# Fitting an antibody to acyl carrier protein

The starting design is an antibody Fv whose binding loops (CDRs) rest on helices and loops of a bacterial acyl carrier protein.

Starting design: VH: QVQLQESGPGLVKPSETLSLTCTVSGFSFGSLGAHWVRQAPGKGLEWLGVIKQRSKTSYNTPFTSRLTISVDTSKNQFSLKLSSVTAADTAVYYCARRDKYNNEHWGQGTLVTVSS VL: EIVLTQSPDFQSVTPKEKVTITCRASQSVSNYLHWYQQKPDQSPKLLIKHASTLMSGIPSRFSGSGSGTDFTLTINSLEAEDAATYYCQQYYDEPRTFGQGTKLEIK

Target: MSDQEILDKLRTILHDTFEIEVTRVTPEAQLFADLDLDSIDAVDLAIQLQKLTGKRIQPQDFKDIRSVADVISAVHRLMAV

Computed backbone of the complex, before any changes:
Amino acid sequence: MSDQEILDKLRTILHDTFEIEVTRVTPEAQLFADLDLDSIDAVDLAIQLQKLTGKRIQPQDFKDIRSVADVISAVHRLMAV
Amino acid sequence: QVQLQESGPGLVKPSETLSLTCTVSGFSFGSLGAHWVRQAPGKGLEWLGVIKQRSKTSYNTPFTSRLTISVDTSKNQFSLKLSSVTAADTAVYYCARRDKYNNEHWGQGTLVTVSS
Amino acid sequence: EIVLTQSPDFQSVTPKEKVTITCRASQSVSNYLHWYQQKPDQSPKLLIKHASTLMSGIPSRFSGSGSGTDFTLTINSLEAEDAATYYCQQYYDEPRTFGQGTKLEIK
């Protein structure tokens, strides 16, 4: 998948799960600071990412994730295997 | 089974505040948002606003000064207050919510008439 | 605010015919468009989300297509129960907006 395809799927996930406006989901957006997610929401997001990638999500996969661009990169890494 | 039910007075006098409650049953209150939509008699649908997780709200532009949407999680209730109403606010008011399976649920709607 | 213009406003149709309803957005909404059905005296029902995804429990005769500014709802073989008003809704940007509606009646 391209970065844009991953972004579009993330926009759908974030809108459907958390009612986040699609236009607020930019690569630069910070998950916690800009999109108002908390630690409980991060668990739900990880579940949706497992459905998207078909891969189990390890704690190390999320260790440095702050922005939407970081999530896109993590999805790329998970799907490259 | 998720059910939404709007309630409130059917008649409101001009210049007063319209106040409605949407009661949700059949699932635990979650982080999913709730929307309010209205439909004037014989007209189309008009989105009023949404309350999101952590009580964050967004309102349609014409209503930003008059509309308040709130939630009481202990009662599984969403509320709408629209101040300074006129006859133009006569409509059927709906609440709507998406469940965790992305199914969308609407209440049956309640008619509010604004008349002297 | 993003304006959605539906066409036609009204159509009288014969059962089993194919029906096409269009929705044009004043600016691109990508694929962030829903289609709703509203039968008389009922609340709206979500038929198709995200331009083309058919909701669970909706008959397969309904389909959606398009992206950007031009979207289409298709009913392949109209049934009497499909008499309703159909609305498009964009959720790309706030405020969410609806098209003006398309009323379908059965001849």

Binder residues carry the prefix HC (heavy chain) or LC (light chain), and unprefixed residues belong to the target. Numbering runs sequentially along each chain rather than following an antibody scheme.

The HC meets D16 through E19, E21, and an acidic patch of D36, D38 and D41. The LC covers H15, E19 and E21 through T23. Every structure and effect on binding described here comes from computation, not experiment.

## HC L32V, Q53M and R98Y

Problem: Across the three heavy loops, HC L32 rests on T17, HC Q53 lies against F18, and HC R98 forms a salt bridge with D16. What happens with valine, methionine and tyrosine in their places?

Solution: The mutant comes out far behind the start in the prediction. No reliable pose emerges, so blaming the lost positive charge is only a guess.

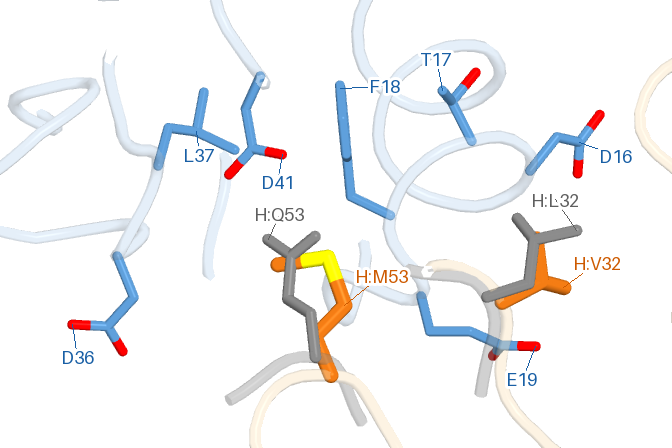
HC Q53M and L32V are shown near T17 and F18, with old side chains gray, new ones orange and target residues blue. Here and below, any dashes link polar atoms that lie close in one sampled model; some don't hold up in repeat predictions, and the text doesn't count them.

## LC Y32D and Y91D

Problem: LC Y32 in CDR-L1 touches V22, and LC Y91 in CDR-L3 touches H15. How do two aspartates compare?

Solution: They are expected to reduce affinity sharply. The pose is uncertain, but replacing broad rings with negative charges plausibly suits an acidic target poorly.

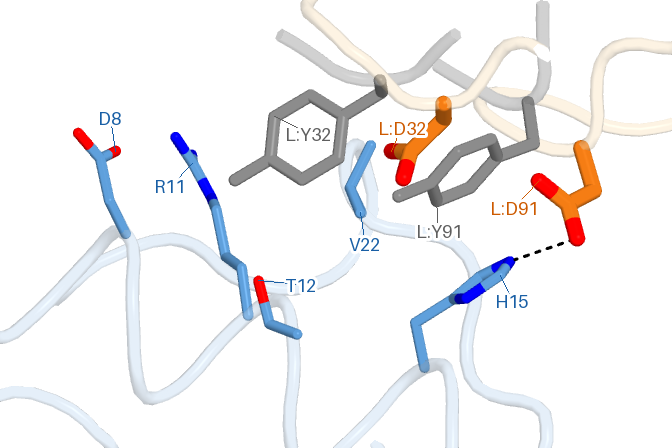
LC Y32D and Y91D appear with T12, H15 and V22.

## HC S58R, R98H and N102Y

Problem: HC S58 in CDR-H2 grazes E21, while HC R98 and HC N102 in CDR-H3 both meet D16. What follows from arginine, histidine and tyrosine here?

Solution: This mutant underperforms in silico and has no dependable pose. Histidine, being mostly neutral, may be unable to replace the salt bridge to D16.

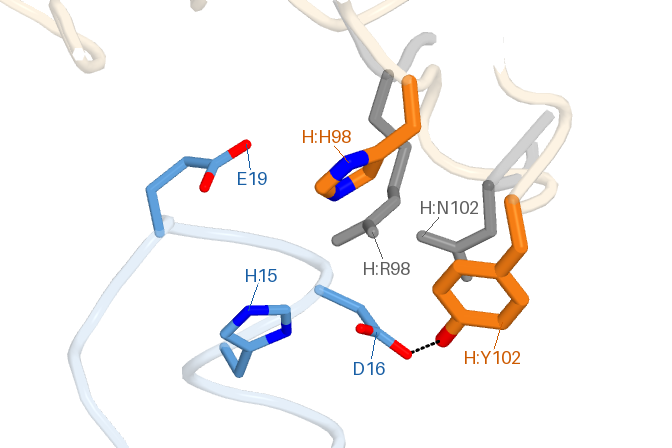
HC R98H and N102Y appear with H15, D16 and E19.

## HC N102R and LC Y32L

Problem: HC N102, against D16, becomes arginine, and LC Y32, against V22, becomes leucine. Which way does the prediction move?

Solution: The mutant is much less likely to bind, by the model. Without a trustworthy pose, contacts cannot say why, but adding positive charge is evidently no guarantee.

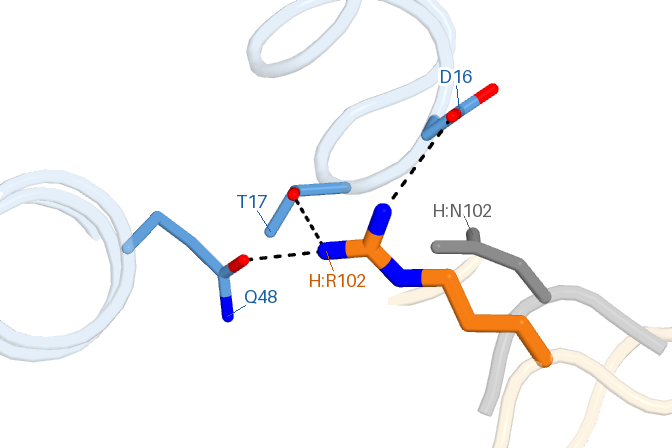
HC N102R is shown with D16, T17 and Q48.

## HC K56Q

Problem: HC K56 in CDR-H2 forms a salt bridge with D36. What does a neutral glutamine do?

Solution: Predicted affinity is about unchanged, and the start remains the running best. Glutamine only brushes D36, and LC D93 stops resting on T23. The bridge seems to contribute little in this setting.

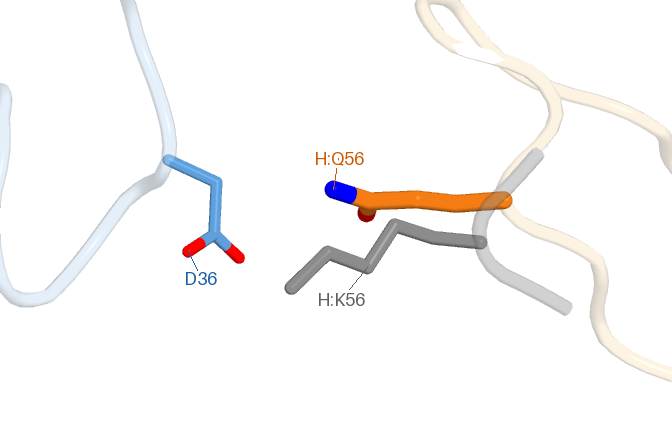
HC K56Q is shown beside D36.

## HC Q53K

Problem: HC Q53, also in CDR-H2, lies against F18. What if it becomes lysine?

Solution: The substitution is expected to enhance affinity greatly, and it joins the running best. HC K53 forms salt bridges with D38 and D41, while HC R54 gives up D41 and LC Y32 gains packing and a hydrogen bond at T12. A long, positive side chain probably suits this cluster of acids better than an amide does.

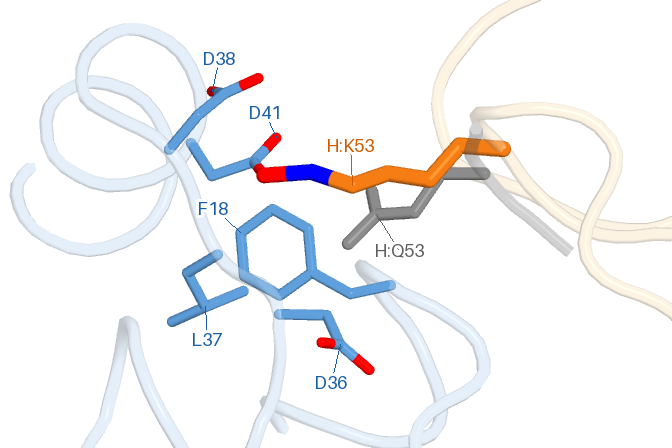
HC Q53K appears with F18, D38 and D41.

## HC H35Y and LC Y92K

Problem: HC H35 in CDR-H1 hydrogen-bonds to E19, and LC Y92 in CDR-L3 covers V22 and T23. How do tyrosine and lysine, respectively, fare?

Solution: They fall far behind the running best in the prediction. The binder shifts, both new side chains only skim those partners, and HC R98 trades its bridge to E19 for one to D16. Either crowding near E19 or lost aromatic packing could be responsible.

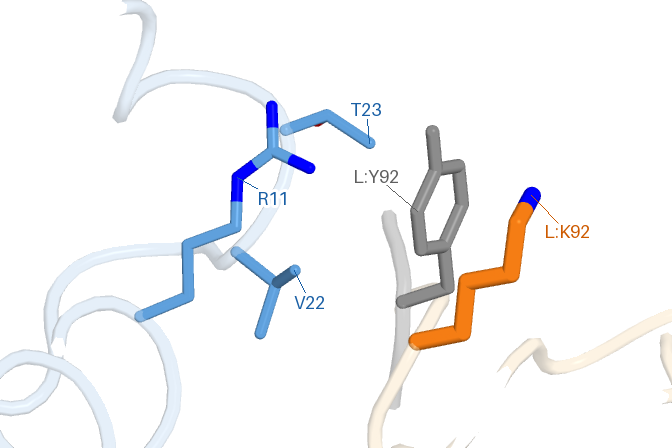
LC Y92K is shown with R11, V22 and T23.

## HC S31V and K56Y, LC D93V

Problem: HC S31 in CDR-H1 has no stable contact, HC K56 pairs with D36, and LC D93 in CDR-L3 hydrogen-bonds to T23. What comes of making all three more hydrophobic?

Solution: Binding is less likely, by the model. HC V31 stays unengaged, while HC Y56 and LC V93 touch the old partners without the polar bonds. HC K52 also loses its bridge to E21, and LC Y32 leaves T12. These losses may add up.

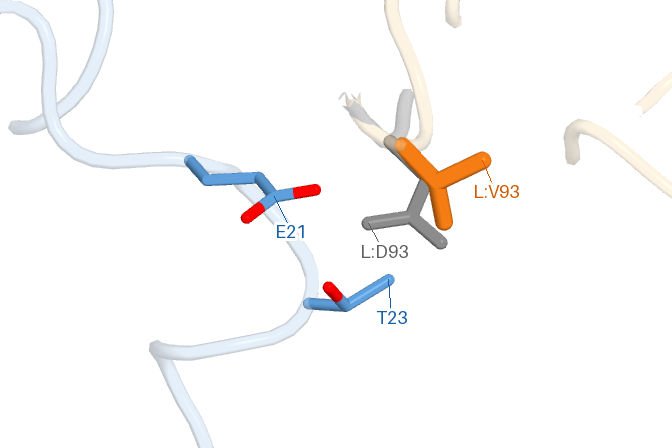
LC D93V appears with E21 and T23.

## HC R54W and R98K

Problem: HC R54 in CDR-H2 bonds to D38 and the backbone of D36. HC R98 now engages E19, D16 and the backbone of H15. What happens with tryptophan and lysine, respectively?

Solution: The pair underperforms in silico. HC W54 finds no lasting contact, and HC K98 bridges to D16 but merely touches E19. Arginine's ability to bond in several directions is probably missed at one or both sites.

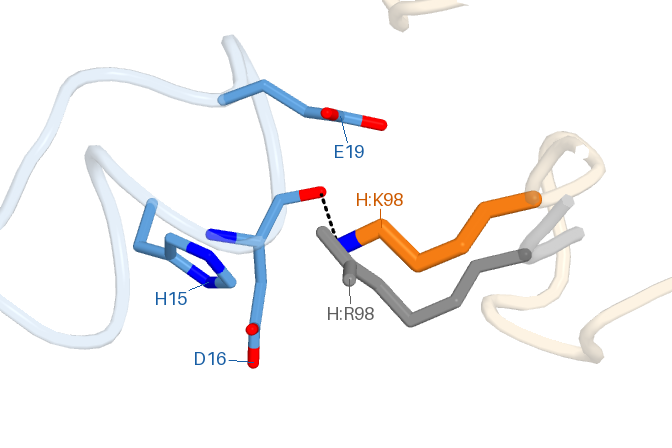
HC R98K is shown with H15, D16 and E19.

## HC L32S, S58Y and N102K

Problem: HC L32 now skims D16 through E19, HC S58 grazes E21, and HC N102 hydrogen-bonds to D16. Where do serine, tyrosine and lysine leave the design?

Solution: It comes out far behind in the prediction. HC S32 and HC Y58 make only glancing contacts, and HC K102 touches D16 without a hydrogen bond or salt bridge. The lost bond may matter, though the contacts hardly explain so large a drop.

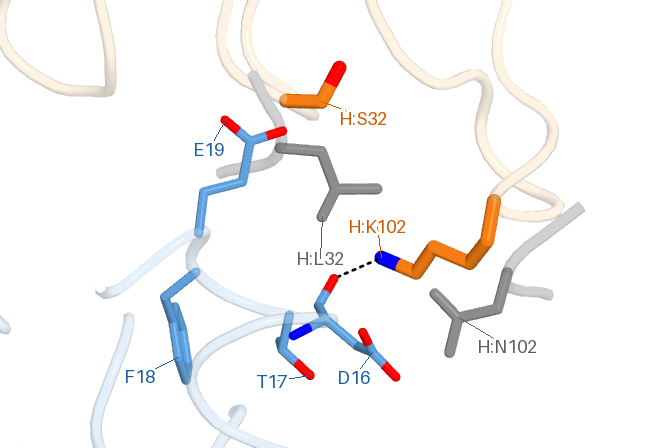
HC N102K and L32S appear with D16, T17, F18 and E19.

## LC E94R

Problem: LC E94 in CDR-L3 sits against E21, acid beside acid. What does reversing its charge do?

Solution: The substitution is expected to reduce affinity. LC R94 scarcely reaches E21, and LC Y32 moves from T12 to R11. Relieving the repulsion apparently fails to offset the rearrangement, even with a new bridge from LC K49 to D16.

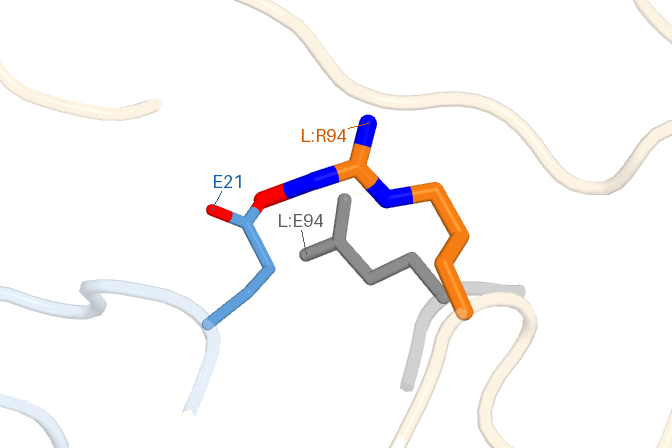
LC E94R is shown beside E21.

## LC R96T

Problem: LC R96 in CDR-L3 hydrogen-bonds to H15. How does threonine compare?

Solution: This mutant is less likely to bind, by the model. LC T96 makes no lasting contact, presumably because it is too short, and LC Y32 again leaves T12.

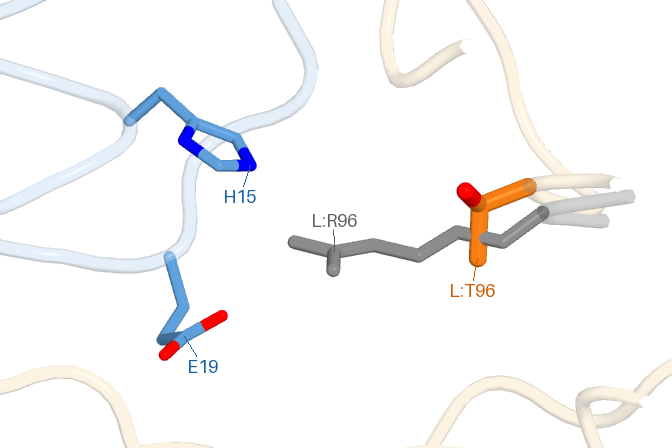
LC R96T appears with H15 and E19.

## HC Y101K, LC Y91T and E94R

Problem: HC Y101 in CDR-H3 has no stable contact, LC Y91 rests on H15, and LC E94 faces E21. What do lysine, threonine and arginine do together?

Solution: The mutant outperforms the running best in silico, and all three substitutions carry forward. LC T91 adds a hydrogen bond to H15. LC R94 bridges to E21 despite lying against positive R24, while HC K101 stays unengaged. HC K52 and HC K56 lose their bridges to E21 and D36.

Since LC E94R alone falls behind, its companions matter. Perhaps the smaller threonine lets the loop settle, or the lysine adds long-range attraction.

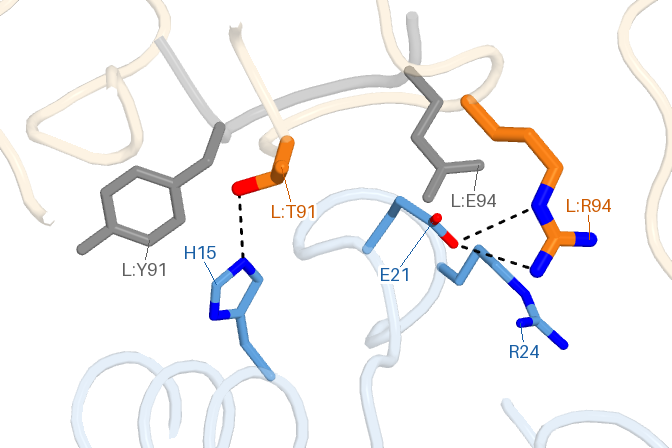
LC E94R and Y91T are shown with H15, E21 and R24.

## HC S31V and G33R

Problem: In CDR-H1, HC S31 now touches F18, and the backbone of HC G33 hydrogen-bonds to E19. What follows from valine and arginine here?

Solution: The pair is expected to enhance affinity and enters the running best. HC R33 forms a salt bridge with E19 and a hydrogen bond to the backbone of D16, while HC V50 and HC K52 close around E19. HC V31 has no stable contact, so arginine looks the likelier contributor, although neither is tested alone.

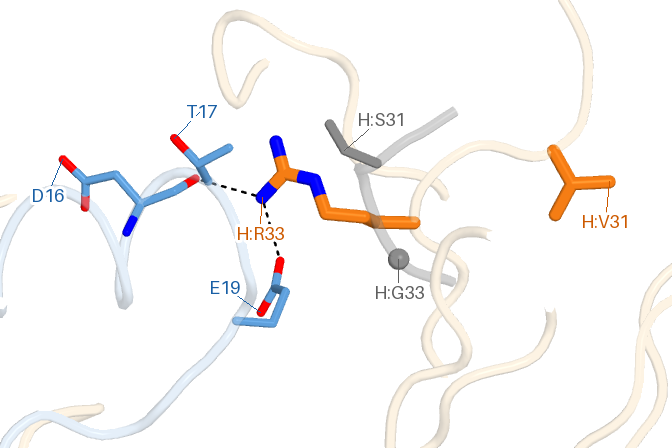
HC G33R and S31V appear with D16, T17 and E19, with the old binder laid onto the new pose.

## LC R94D

Problem: LC R94 pairs with E21 and lies against R24. What does aspartate do between these opposite charges?

Solution: It underperforms badly in silico. LC D94 sits near the negative E21, the binder shifts, and HC R33 loses its bonds to D16 and E19. Repulsion and the missing bridge to E21 may both contribute.

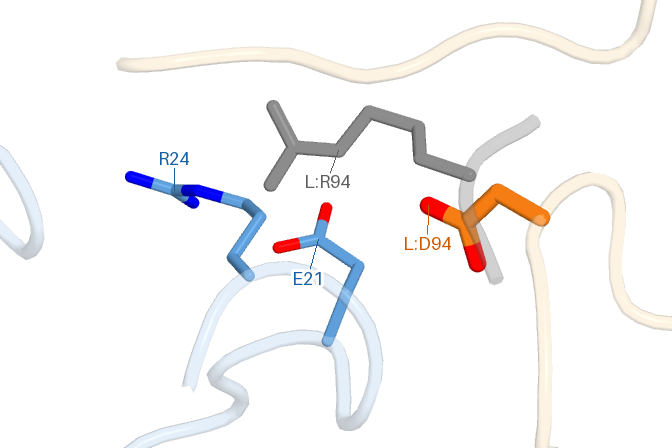
LC R94D is shown with E21 and R24.

## LC R94L

Problem: Suppose LC R94, with the same contacts to E21 and R24, becomes an uncharged leucine. What then?

Solution: Binding is far less likely, by the model. Leucine touches E21, but the pose moves and HC R33 loses the same bonds. Because a neutral residue also fares poorly, losing arginine's bridge is a likelier common cause than repulsion.

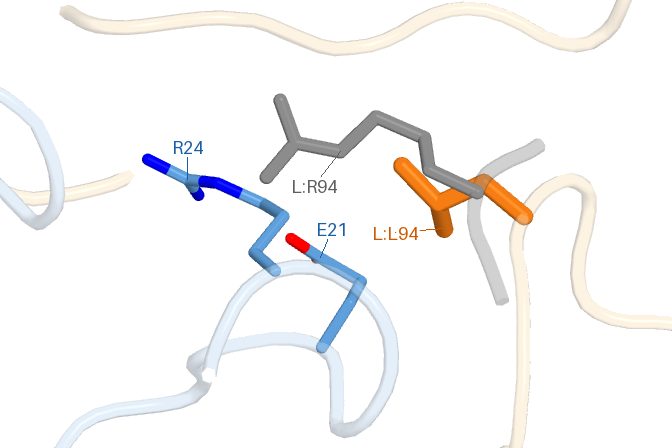
LC R94L appears with E21 and R24.

## HC K52L and R54K, LC Y92I

Problem: HC K52 in CDR-H2 bonds to the backbone of F18 and touches E19. HC R54 bridges to D38 and D41 and rests on I40. LC Y92 holds V22 and T23 through packing and backbone hydrogen bonds. How do leucine, lysine and isoleucine fare?

Solution: They come out far behind in the prediction. In a shifted pose, HC L52 keeps only E19, HC K54 just brushes D36 and L37, and LC I92 keeps only its packing on V22. HC K53 picks up D38 and D41, which apparently cannot make up for the lost bonds.

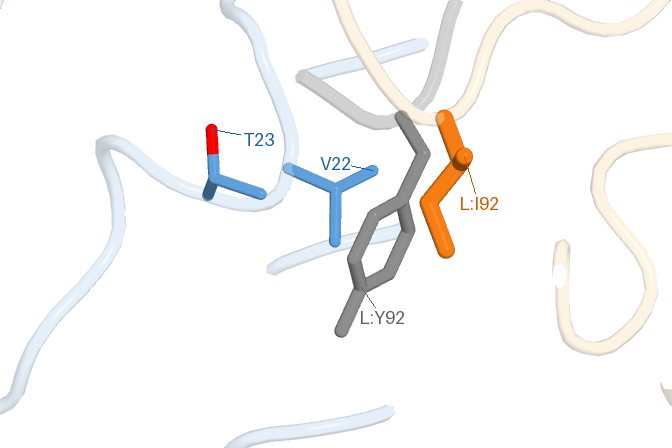
LC Y92I is shown with V22 and T23.

## HC R33F, LC T91E and R94K

Problem: HC R33 engages D16 and E19, LC T91 bonds to H15, and LC R94 pairs with E21. What happens with phenylalanine, glutamate and lysine?

Solution: The combination is expected to reduce affinity greatly. The binder shifts, HC F33 only rests on E19, and LC K94 loses touch with the target. LC E91 retains the bond to H15, so the two lost arginines are the likelier causes.

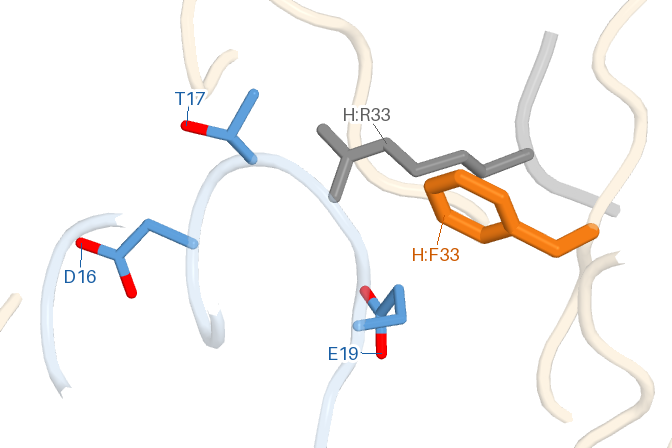
HC R33F appears with D16, T17 and E19.

## The final design and what the target wants

The overall best carries HC S31V, G33R, Q53K and Y101K with LC Y91T and E94R. It comes out far ahead of the start in the prediction, and its interface is modelled with confidence.

Final design: VH: QVQLQESGPGLVKPSETLSLTCTVSGFSFGVLRAHWVRQAPGKGLEWLGVIKKRSKTSYNTPFTSRLTISVDTSKNQFSLKLSSVTAADTAVYYCARRDKKNNEHWGQGTLVTVSS VL: EIVLTQSPDFQSVTPKEKVTITCRASQSVSNYLHWYQQKPDQSPKLLIKHASTLMSGIPSRFSGSGSGTDFTLTINSLEAEDAATYYCQQTYDRPRTFGQGTKLEIK

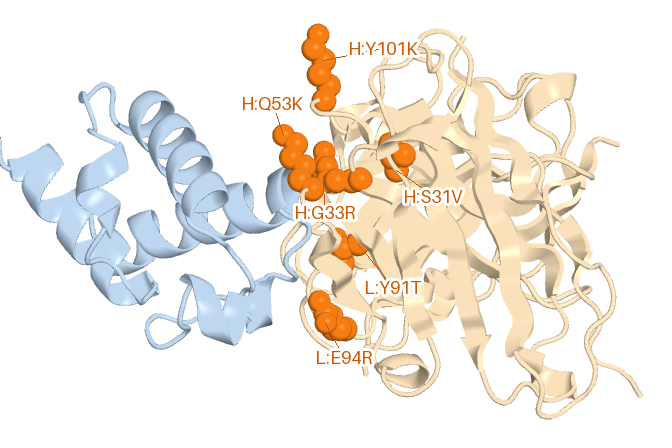
The whole final complex shows the target in pale blue and the binder in pale orange, with side chains that differ from the start as orange spheres.

The predictions favor long, positive side chains placed where they can reach the target's acids. E19 is the hub, held by arginines at HC 33, HC 98 and LC 96 and by histidine at HC 35. E21 is best served by arginine at LC 94, though that preference appears only in designs that also carry LC T91 and HC K101.

Near D36, D38 and D41, the predictions favor a basic CDR-H2. Lysine at HC 53 gives the one gain traceable to a single substitution, although HC R54 and HC K56 make the salt bridges there in the final pose.

Elsewhere, the favored side chains pack or hydrogen-bond: tyrosines at LC 32 and LC 92 around V22, threonine at LC 91 against H15, aspartate at LC 93 against T23, asparagine at HC 102 by D16, and lysine at HC 52 by the backbone of F18. These preferences are less certain because they rest on combined substitutions.

The predictions argue against replacing the LC tyrosines with acids, trading polar bonds for hydrophobic contact, assuming lysine can stand in for arginine, and adding positive charge at the cost of an existing hydrogen bond.